# Designing a Nanobody for a HEPN Domain-Containing Protein, Change by Change

The target is a HEPN domain-containing protein, and its sequence here may cover only one domain: MSLTDWEKNGWLKSHKTSQQEIQNLLRIIERDLDDCQKMNVSADWRFAIAYNAALQCCTIPLFCSGYMPTRGQSIHYRVIQSLVFTLGSNFDEIVAYLNSCRVKRNISDYEAIGSISESEVKELTDVVEELHKKVKNWLKRNFPGYEL

The starting binder is a nanobody, numbered sequentially along its chain: QVQLVESGGGLVQAGGSLRLACIASGRGSKIKNSAWFRQAPGKEREFVAAINRLFDLEYYGESVKGRFTISRDNAKNTVYLQMNRLKPEDTAVYFCAASDEFNPKYYLPEGFDFWGQGTQVTVSS

Predicted starting complex, target first:
């Protein structure tokens, strides 16, 4: 499937992004990566913060490709899954991992507070830091001037 | 099943270098996390280094950080440990470990299901 197929299915709609919008997302990612490492709050909270940064990392290439998710169910799942179409199929394992984090974040929010370990926060944070670098490099190559 | 075989151990002078290899057979392509641990006589196993399939992120024990480097060759199902500036306190049996699941407990022996038999590294003064 392609992003065009997802648009035909009603999962994505056309979106014309801007330099300001992308730079705002980059600032959110940087703030969240800083916060999840420095804040004196529970591992559950820091995991949710790191997860939000991951989601925005996936959003940036999608917006730059001319799409955004439609309102409805599974927005996070589709944004994460879109990464294989934007950054490439070599991100399959990262996408699978981020989807597992989405499930953990949902469980932590509603069913099992205190279920996230410090090791899980660090693992996700490390992954998001590297993904953030990949997204910035992708922006330099494909949308110069959109990076901070 | 995954079977792990270490090689490259031996005797080396302090300040020298060794390169360990861990070759996975069987379902080696399913490995998500790989690590090296070491055990000196009368001591518990100590975490040395780990590498994962999530961007090949590398983790090191404090006593080896800056001196040892872990790496992976997926085509050969092999994980390496390059050990530089070796010290007598690095003397130990070095064990390769692997897990077929992503596991944030990469620094604990309990985080790994598959283990090699170990290879001796002896660093003389």
């Amino acid at each position: 499937m392609s992003l065009t197929d997802w648009e035909k299915n009603g999962w994505l709609k056309s979106h014309k992004t801007s330099q300001q919008e992308i730079q705002n997302l980059l600032r959110i990612i940087e703030r969240d990566l800083d916060d999840c490492q420095k804040m004196n709050v529970s591992a559950d909270w820091r995991f949710a913060i790191a997860y939000n940064a991951a989601l925005q990392c996936c959003t940036i290439p999608l917006f730059c490709s001319g799409y955004m998710p439609t309102r409805g169910q599974s927005i996070h799942y589709r944004v994460i899954q879109s990464l294989v179409f934007t950054l490439g199929s070599n991100f399959d394992e990262i996408v699978a991992y981020l989807n597992s984090c989405r499930v953990k974040r949902n469980i932590s929010d509603y069913e099992a507070i205190g279920s996230i370990s410090e090791s899980e926060v660090k693992e996700l944070t490390d992954v998001v830091e590297e993904l953030h670098k990949k997204v910035k490099n992708w922006l330099k190559r494909n949308f110069p001037g959109y990076e901070l | 099943q995954v079977q792990l075989v270490e090689s490259g151990g031996g005797l080396v002078q302090a300040g020298g270098s060794l390169r360990l290899a861990c070759i996975a057979s069987g379902r080696g392509s399913k490995i998500k996390n790989s690590a090296w641990f070491r055990q000196a006589p009368g001591k518990e196993r100590e975490f040395v280094a780990a590498i994962n399939r999530l961007f090949d992120l590398e983790y090191y024990g404090e006593s080896v950080k800056g001196r040892f480097t872990i790496s992976r060759d997926n085509a050969k199902n092999t994980v390496y440990l390059q050990m530089n500036r070796l010290k007598p306190e690095d003397t130990a049996v070095y064990f390769c470990a692997a897990s077929d699941e992503f596991n944030p407990k990469y620094y604990l022996p309990e985080g790994f299901d598959f283990w090699g038999q170990g290879t001796q590294v002896t660093v003389s003064s």

The site lies mostly on target helices. It mixes the greasy residues I94, V127 and L131 with many acidic ones, including E93, E123, D126, E129 and E130. K133 and K134 add positive charge nearby.

The starting nanobody reaches this surface with all three of its variable loops. In CDR1, K32 forms a salt bridge with the target's E93. In CDR2, L54, F55 and L57 cover the greasy residues, and Y59 hydrogen-bonds to D126. In CDR3, F102 and P104 rest against acidic residues.

Nothing here was tested at the bench: the structures and the effects on binding all come from computer predictions. In each trial, changes are made to the best design so far, called the parent.

## Trial 1: R53G + F55L + L57S + P104R

This mutant changes three CDR2 residues, R53->G, F55->L and L57->S, and one in CDR3, P104->R. Together they are predicted to be strongly deleterious. In the parent, R53 rests on the target's E93, F55 covers a broad patch from F91 to K134, L57 touches D126 and V127, and P104 meets S119, E120 and E123. The model can't place the mutant with confidence, so its new contacts are unknown. One likely factor is that R53->G and F55->L both give up side-chain bulk, though four changes made together can't be separated.

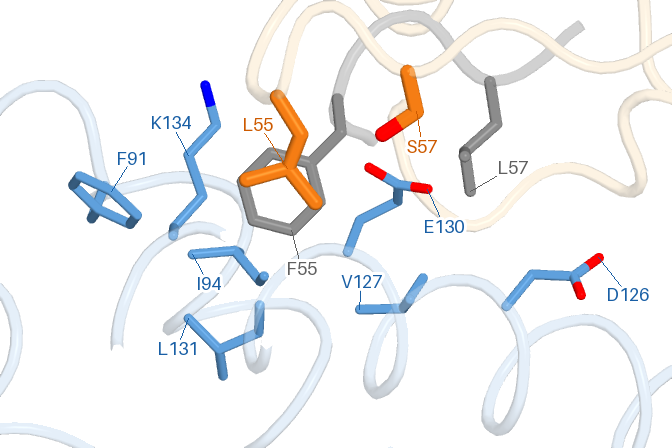
F55->L and L57->S in CDR2, with the old side chains in gray, the new ones in orange, and the target's F91, I94, D126, V127, E130, L131 and K134 in blue. In every panel, a dashed line is a polar contact in that particular model; a bond that most other predictions lack is treated as absent in the text.

## Trial 2: L57S + E101R + N103S + P104R

L57->S in CDR2 joins three CDR3 changes, E101->R, N103->S and P104->R. This mutant is expected to enhance affinity by a wide margin, and it becomes the new parent. The whole binder shifts on the target. S57 trades greasy contact for a hydrogen bond to K134, and R101, replacing an acidic residue with no steady contact, now touches S119. R104 forms a salt bridge with E130, lies against D126 and E129, and hydrogen-bonds to D126 through its backbone. S103 makes only slight contact, as N103 did. Elsewhere, K32 swaps its salt bridge from E93 to E123, and Y59 now hydrogen-bonds to E130. The added positive charge probably suits this acidic surface, but the share of each change is unknown. L57->S and P104->R also appeared in the first mutant, so their company matters.

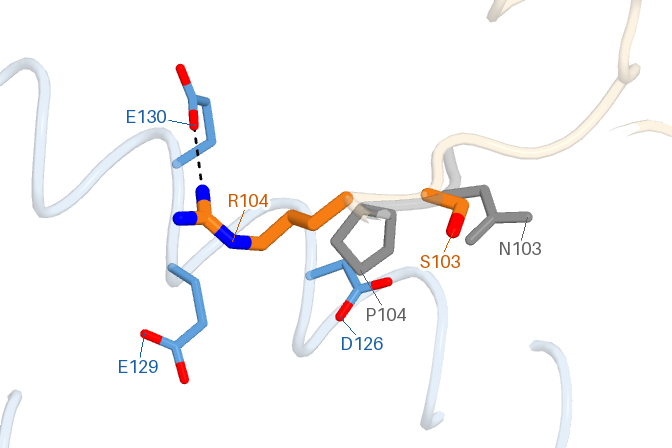
P104->R and N103->S in CDR3, with the old binder laid onto the new pose, near the target's D126, E129 and E130.

## Trial 3: Y59L + D100T + F102V + S103I

Here Y59->L in CDR2 is combined with D100->T, F102->V and S103->I in CDR3. The mutant is predicted to be strongly deleterious, and the parent stays. In the parent, Y59 hydrogen-bonds to the target's E130, while F102 lies across E123, D126, V127 and E130 and adds a backbone hydrogen bond to E123. D100 and S103 have only fleeting contact with the target. The mutant has no reliable predicted pose. A plausible reason is that leucine can't replace tyrosine's hydrogen bond and valine is smaller than phenylalanine.

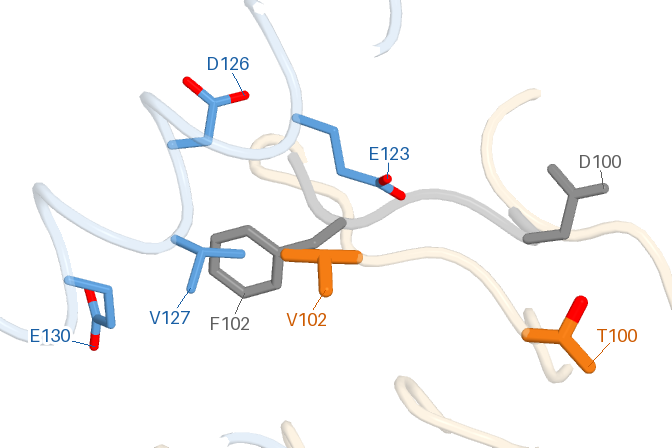
F102->V and D100->T in CDR3, beside the target's E123, D126, V127 and E130.

## Trial 4: L54S + F102W

L54->S in CDR2 and F102->W in CDR3 are together expected to reduce affinity severely, so the parent is kept. The parent's L54 sits on the target's E93, I94 and Y97, a partly greasy spot, while F102 covers the acidic helix around V127. The model finds no dependable placement for the mutant. Serine is small and polar, so it probably covers I94 and Y97 poorly. Whether the larger tryptophan also hurts can't be told from this pair.

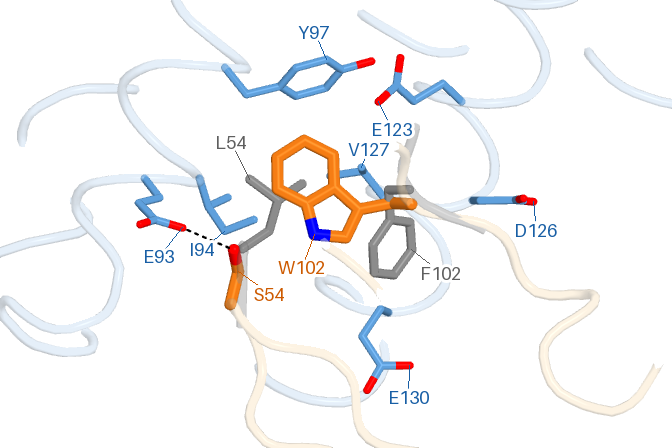
F102->W and L54->S, with the target's E93, I94, Y97, E123, D126, V127 and E130.

## Trial 5: L54F + D56E

Two CDR2 changes, L54->F and D56->E, make a mutant that is predicted to be deleterious, though not drastically. The parent carries on. F54 keeps all of L54's contacts, with E93, I94 and Y97, and adds V127. E56 keeps the negative charge of D56 and just reaches the target's N90. Meanwhile the neighboring F55 gives up V127 and gains F91. The contacts are rearranged rather than lost, so they don't clearly explain the decline.

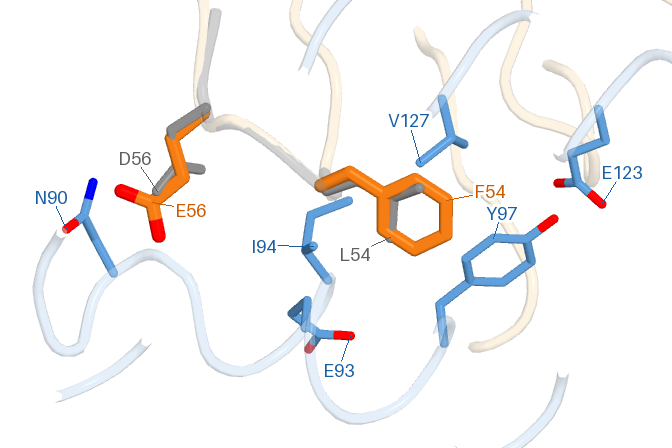
L54->F and D56->E in CDR2, near the target's N90, E93, I94, Y97, E123 and V127.

## Trial 6: L54A + S103L

L54->A in CDR2 is paired with S103->L in CDR3, and the pair is predicted to be strongly deleterious. The parent remains in place. L54 again starts from its contacts with the target's E93, I94 and Y97, whereas S103 only brushes D126. No trustworthy pose emerges for the mutant. Alanine is much smaller than leucine and probably leaves this greasy spot underfilled, but the effect of S103->L isn't isolated.

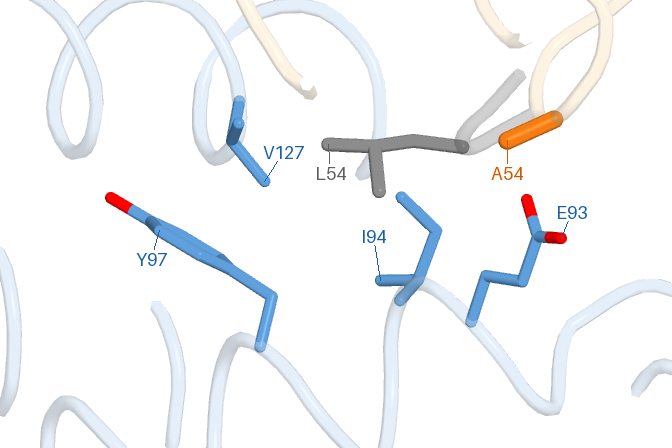
L54->A in CDR2, beside the target's E93, I94, Y97 and V127.

## Trial 7: G28T + R53L + S99A + F112Y

This mutant combines G28->T in CDR1, R53->L in CDR2, and S99->A and F112->Y in CDR3. It is expected to reduce affinity, and the parent is retained. Only position 53 has steady contact with the target: R53 touches E93 and forms a salt bridge with it, while L53 keeps the touch but not the charge pairing. The other three positions have no steady contact before or after. With four changes at once, the cause stays open.

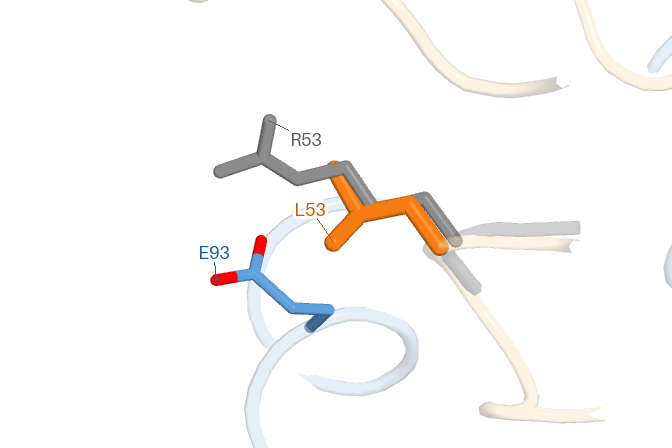
R53->L in CDR2, facing the target's E93.

## Trial 8: K32H + S57V

K32->H in CDR1 and S57->V in CDR2 are together predicted to be strongly deleterious, leaving the parent unchanged. The parent's K32 forms a salt bridge with the target's E123, and H32 has no steady contact at all. S57 hydrogen-bonds to K134, but V57 only grazes it. The loss of both polar links is a reasonable explanation, since valine's side chain can't hydrogen-bond.

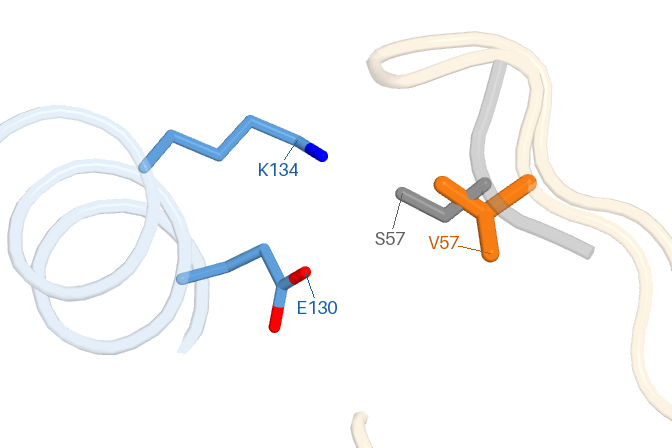
S57->V in CDR2, near the target's E130 and K134.

## Trial 9: R53K + S57R + R101D + R104F

R53->K and S57->R in CDR2 come with R101->D and R104->F in CDR3. The combination is expected to reduce affinity greatly, and the parent holds. In the parent, R53 pairs with the target's E93, S57 hydrogen-bonds to K134, R101 touches S119, and R104 pairs with E130 while lying on D126 and E129. The mutant can't be positioned with confidence. R101->D and R104->F remove positive charge from a loop facing acidic residues, which probably hurts, although no single change is isolated.

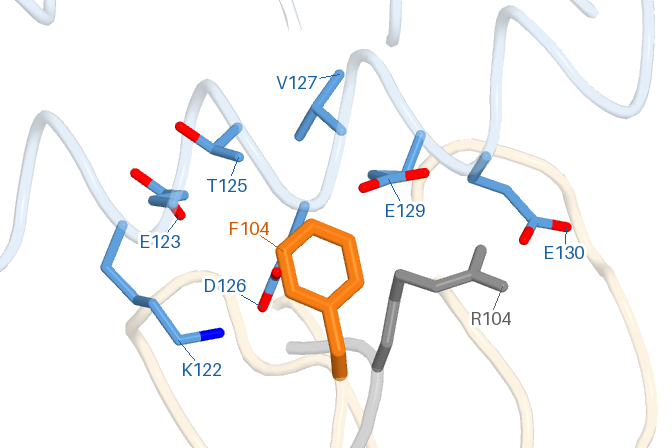
R104->F in CDR3, laid onto the earlier design's pose, with the target's K122, E123, T125, D126, V127, E129 and E130.

## Trial 10: L54I + S57T + F102M + S103D

L54->I and S57->T in CDR2 are joined by F102->M and S103->D in CDR3. This mutant is predicted to be strongly deleterious, and the parent stands. L54->I and S57->T are mild swaps that keep the general character of the side chains. F102->M gives up an aromatic ring over the target's E123, D126, V127 and E130, and S103->D puts a negative charge near D126. That charge may well be unwelcome, but the mutant's pose is too uncertain to show which change matters.

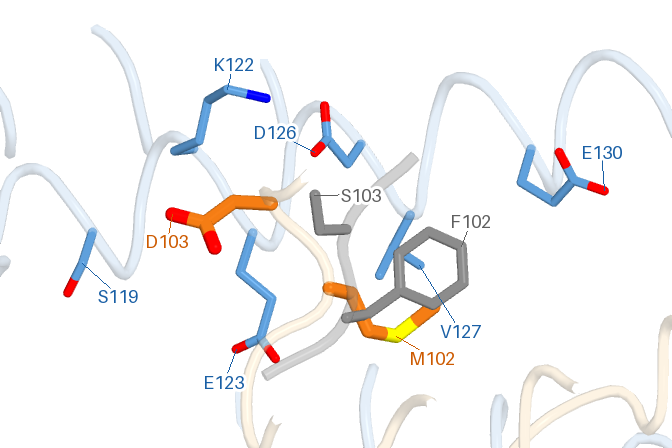
F102->M and S103->D in CDR3, laid onto the earlier design's pose, with the target's S119, K122, E123, D126, V127 and E130.

## Trial 11: R53G + F55L + S99A + F112Y

R53->G and F55->L in CDR2 are combined with S99->A and F112->Y in CDR3. The mutant is expected to reduce affinity sharply, so the parent goes forward again. G53 loses the salt bridge and keeps only a faint touch on the target's E93. L55 still covers I94, E130, L131 and K134, but swaps V127 for F91. S99 and F112 have no steady contact in either form. The lost charge pairing and the smaller side chain at position 55 may both contribute.

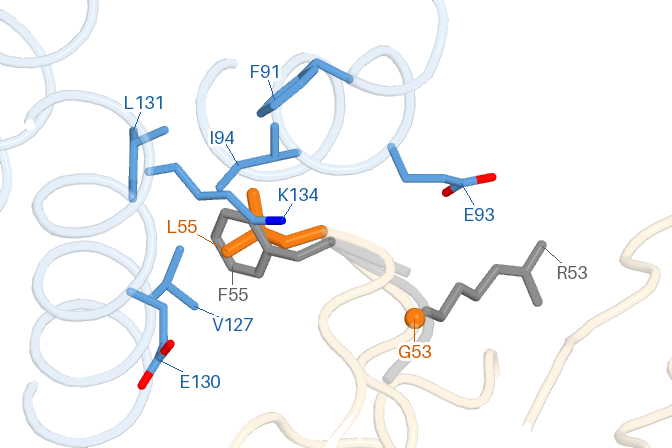
F55->L and R53->G in CDR2, with the target's F91, E93, I94, V127, E130, L131 and K134.

## Trial 12: Y59F + F102G

Y59->F in CDR2 and F102->G in CDR3 are together predicted to be strongly deleterious, and the parent is kept. The first change removes only the hydroxyl group of Y59, which hydrogen-bonds to the target's E130 in the parent. The second strips away the whole side chain that covers E123, D126, V127 and E130. The mutant's pose is unreliable. Losing the F102 ring is probably costly, though Y59->F may share the blame.

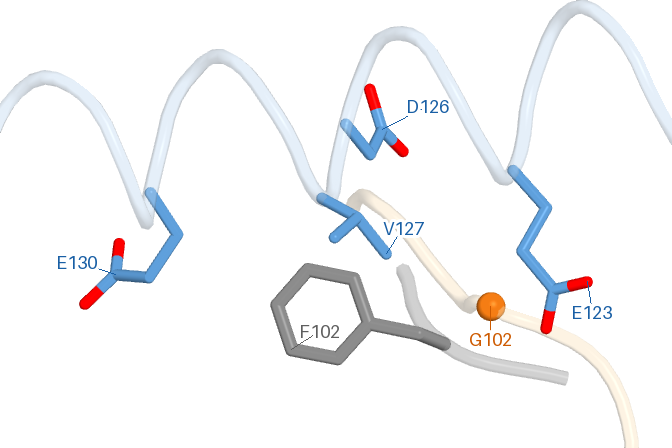
F102->G in CDR3, laid onto the earlier design's pose, beside the target's E123, D126, V127 and E130.

## Trial 13: G28T + K32R

Two CDR1 changes, G28->T and K32->R, are together predicted to be deleterious, so the parent is unchanged. R32 keeps the positive charge and the salt bridge with the target's E123. Position 28 has no steady contact before or after, and F55 even gains F91. The contacts offer no explanation for this result.

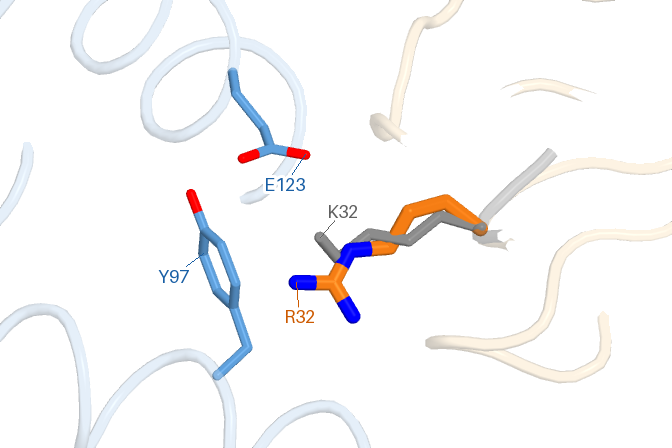
K32->R in CDR1, near the target's Y97 and E123.

## Trial 14: N52L + R53L

N52->L and R53->L are neighbors in CDR2, and together they are predicted to be beneficial. This mutant becomes the new parent. Position 52 has no steady contact with the target in either form. L53 gives up R53's salt bridge and only skims E93, but K30 in the binder's CDR1 now forms a salt bridge with that same residue. E93 therefore keeps a positive partner, which may be why losing R53 is tolerated. R53->L also appeared in a weaker-ranked mutant with other partners, so the gain can't be credited to it alone.

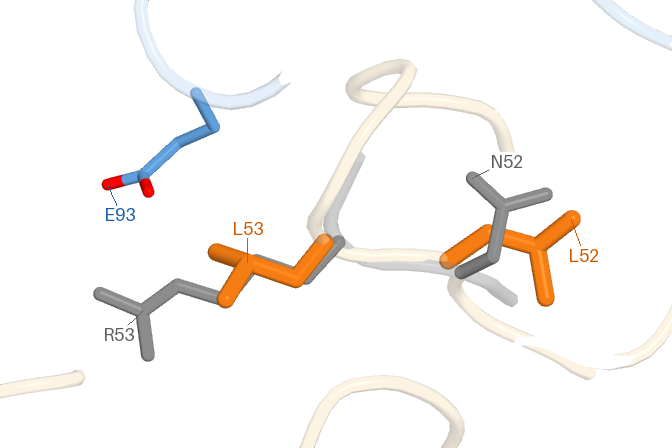
R53->L and N52->L in CDR2, facing the target's E93.

## Trial 15: L53Q + D56M

L53->Q and D56->M, both in CDR2, are together expected to reduce affinity strongly, and the parent stays. L53 only skims the target's E93, and D56 only skims N90. The mutant has no confident placement. Such slight contacts don't account for so large a predicted loss.

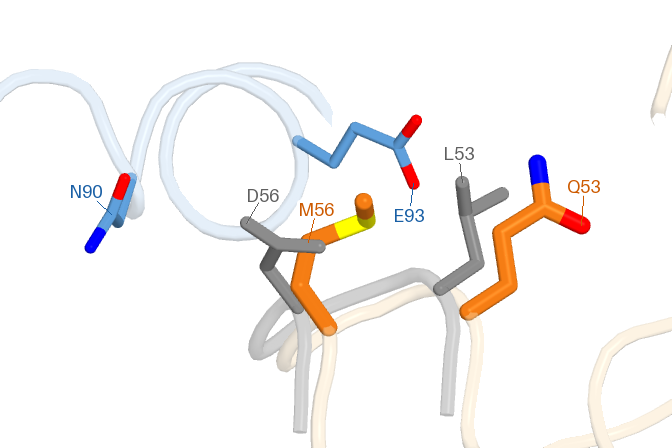
L53->Q and D56->M in CDR2, near the target's N90 and E93.

## The final design

The best design overall is the N52->L + R53->L mutant, which also carries L57->S, E101->R, N103->S and P104->R. It is predicted to be far better than the starting nanobody, with a confidently modelled interface: QVQLVESGGGLVQAGGSLRLACIASGRGSKIKNSAWFRQAPGKEREFVAAILLLFDSEYYGESVKGRFTISRDNAKNTVYLQMNRLKPEDTAVYFCAASDRFSRKYYLPEGFDFWGQGTQVTVSS

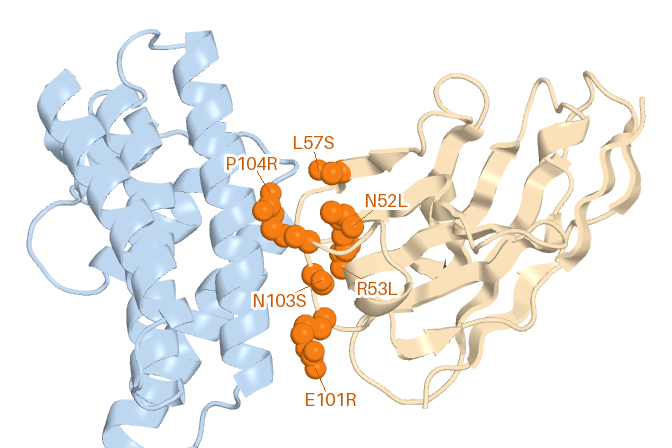
The whole final complex, with the target in pale blue, the binder in pale orange, and the side chains that differ from the start as orange spheres.

## What this target wants from a binder

The predictions favor a binder that pairs positive charge with the target's acidic residues and fills the greasy spots between them. In the final model, K30 pairs with E93, K32 with E123, and R104 with E129 and E130. Losing the charge at position 32 or 104 came with large predicted losses, always alongside other changes. Even the like-charged K32->R did not help in the pair tried, so charge alone may not be enough.

The greasy contacts seem to need particular shapes. Leucine is favored at position 54, over I94 and Y97: serine, alanine, isoleucine and phenylalanine all appeared in worse mutants. Phenylalanine is favored at 55, where leucine was tried only alongside R53->G. It is also favored at 102, where valine, tryptophan, methionine and glycine all came with large losses, each with a partner change.

Small polar contacts matter too. Serine at 57, which hydrogen-bonds to K134, and tyrosine at 59, which does so to E130, are the safer choices, since every replacement tried in the improved design accompanied a large predicted loss.

The main things to avoid are negative charge in the CDR3 loop facing the acidic helix, and trimmed side chains at 54 and 102. Position 53 needs more care: leucine did well beside N52->L but not in another combination. Because nearly every lesson comes from grouped changes, testing these positions one at a time would be the natural next step.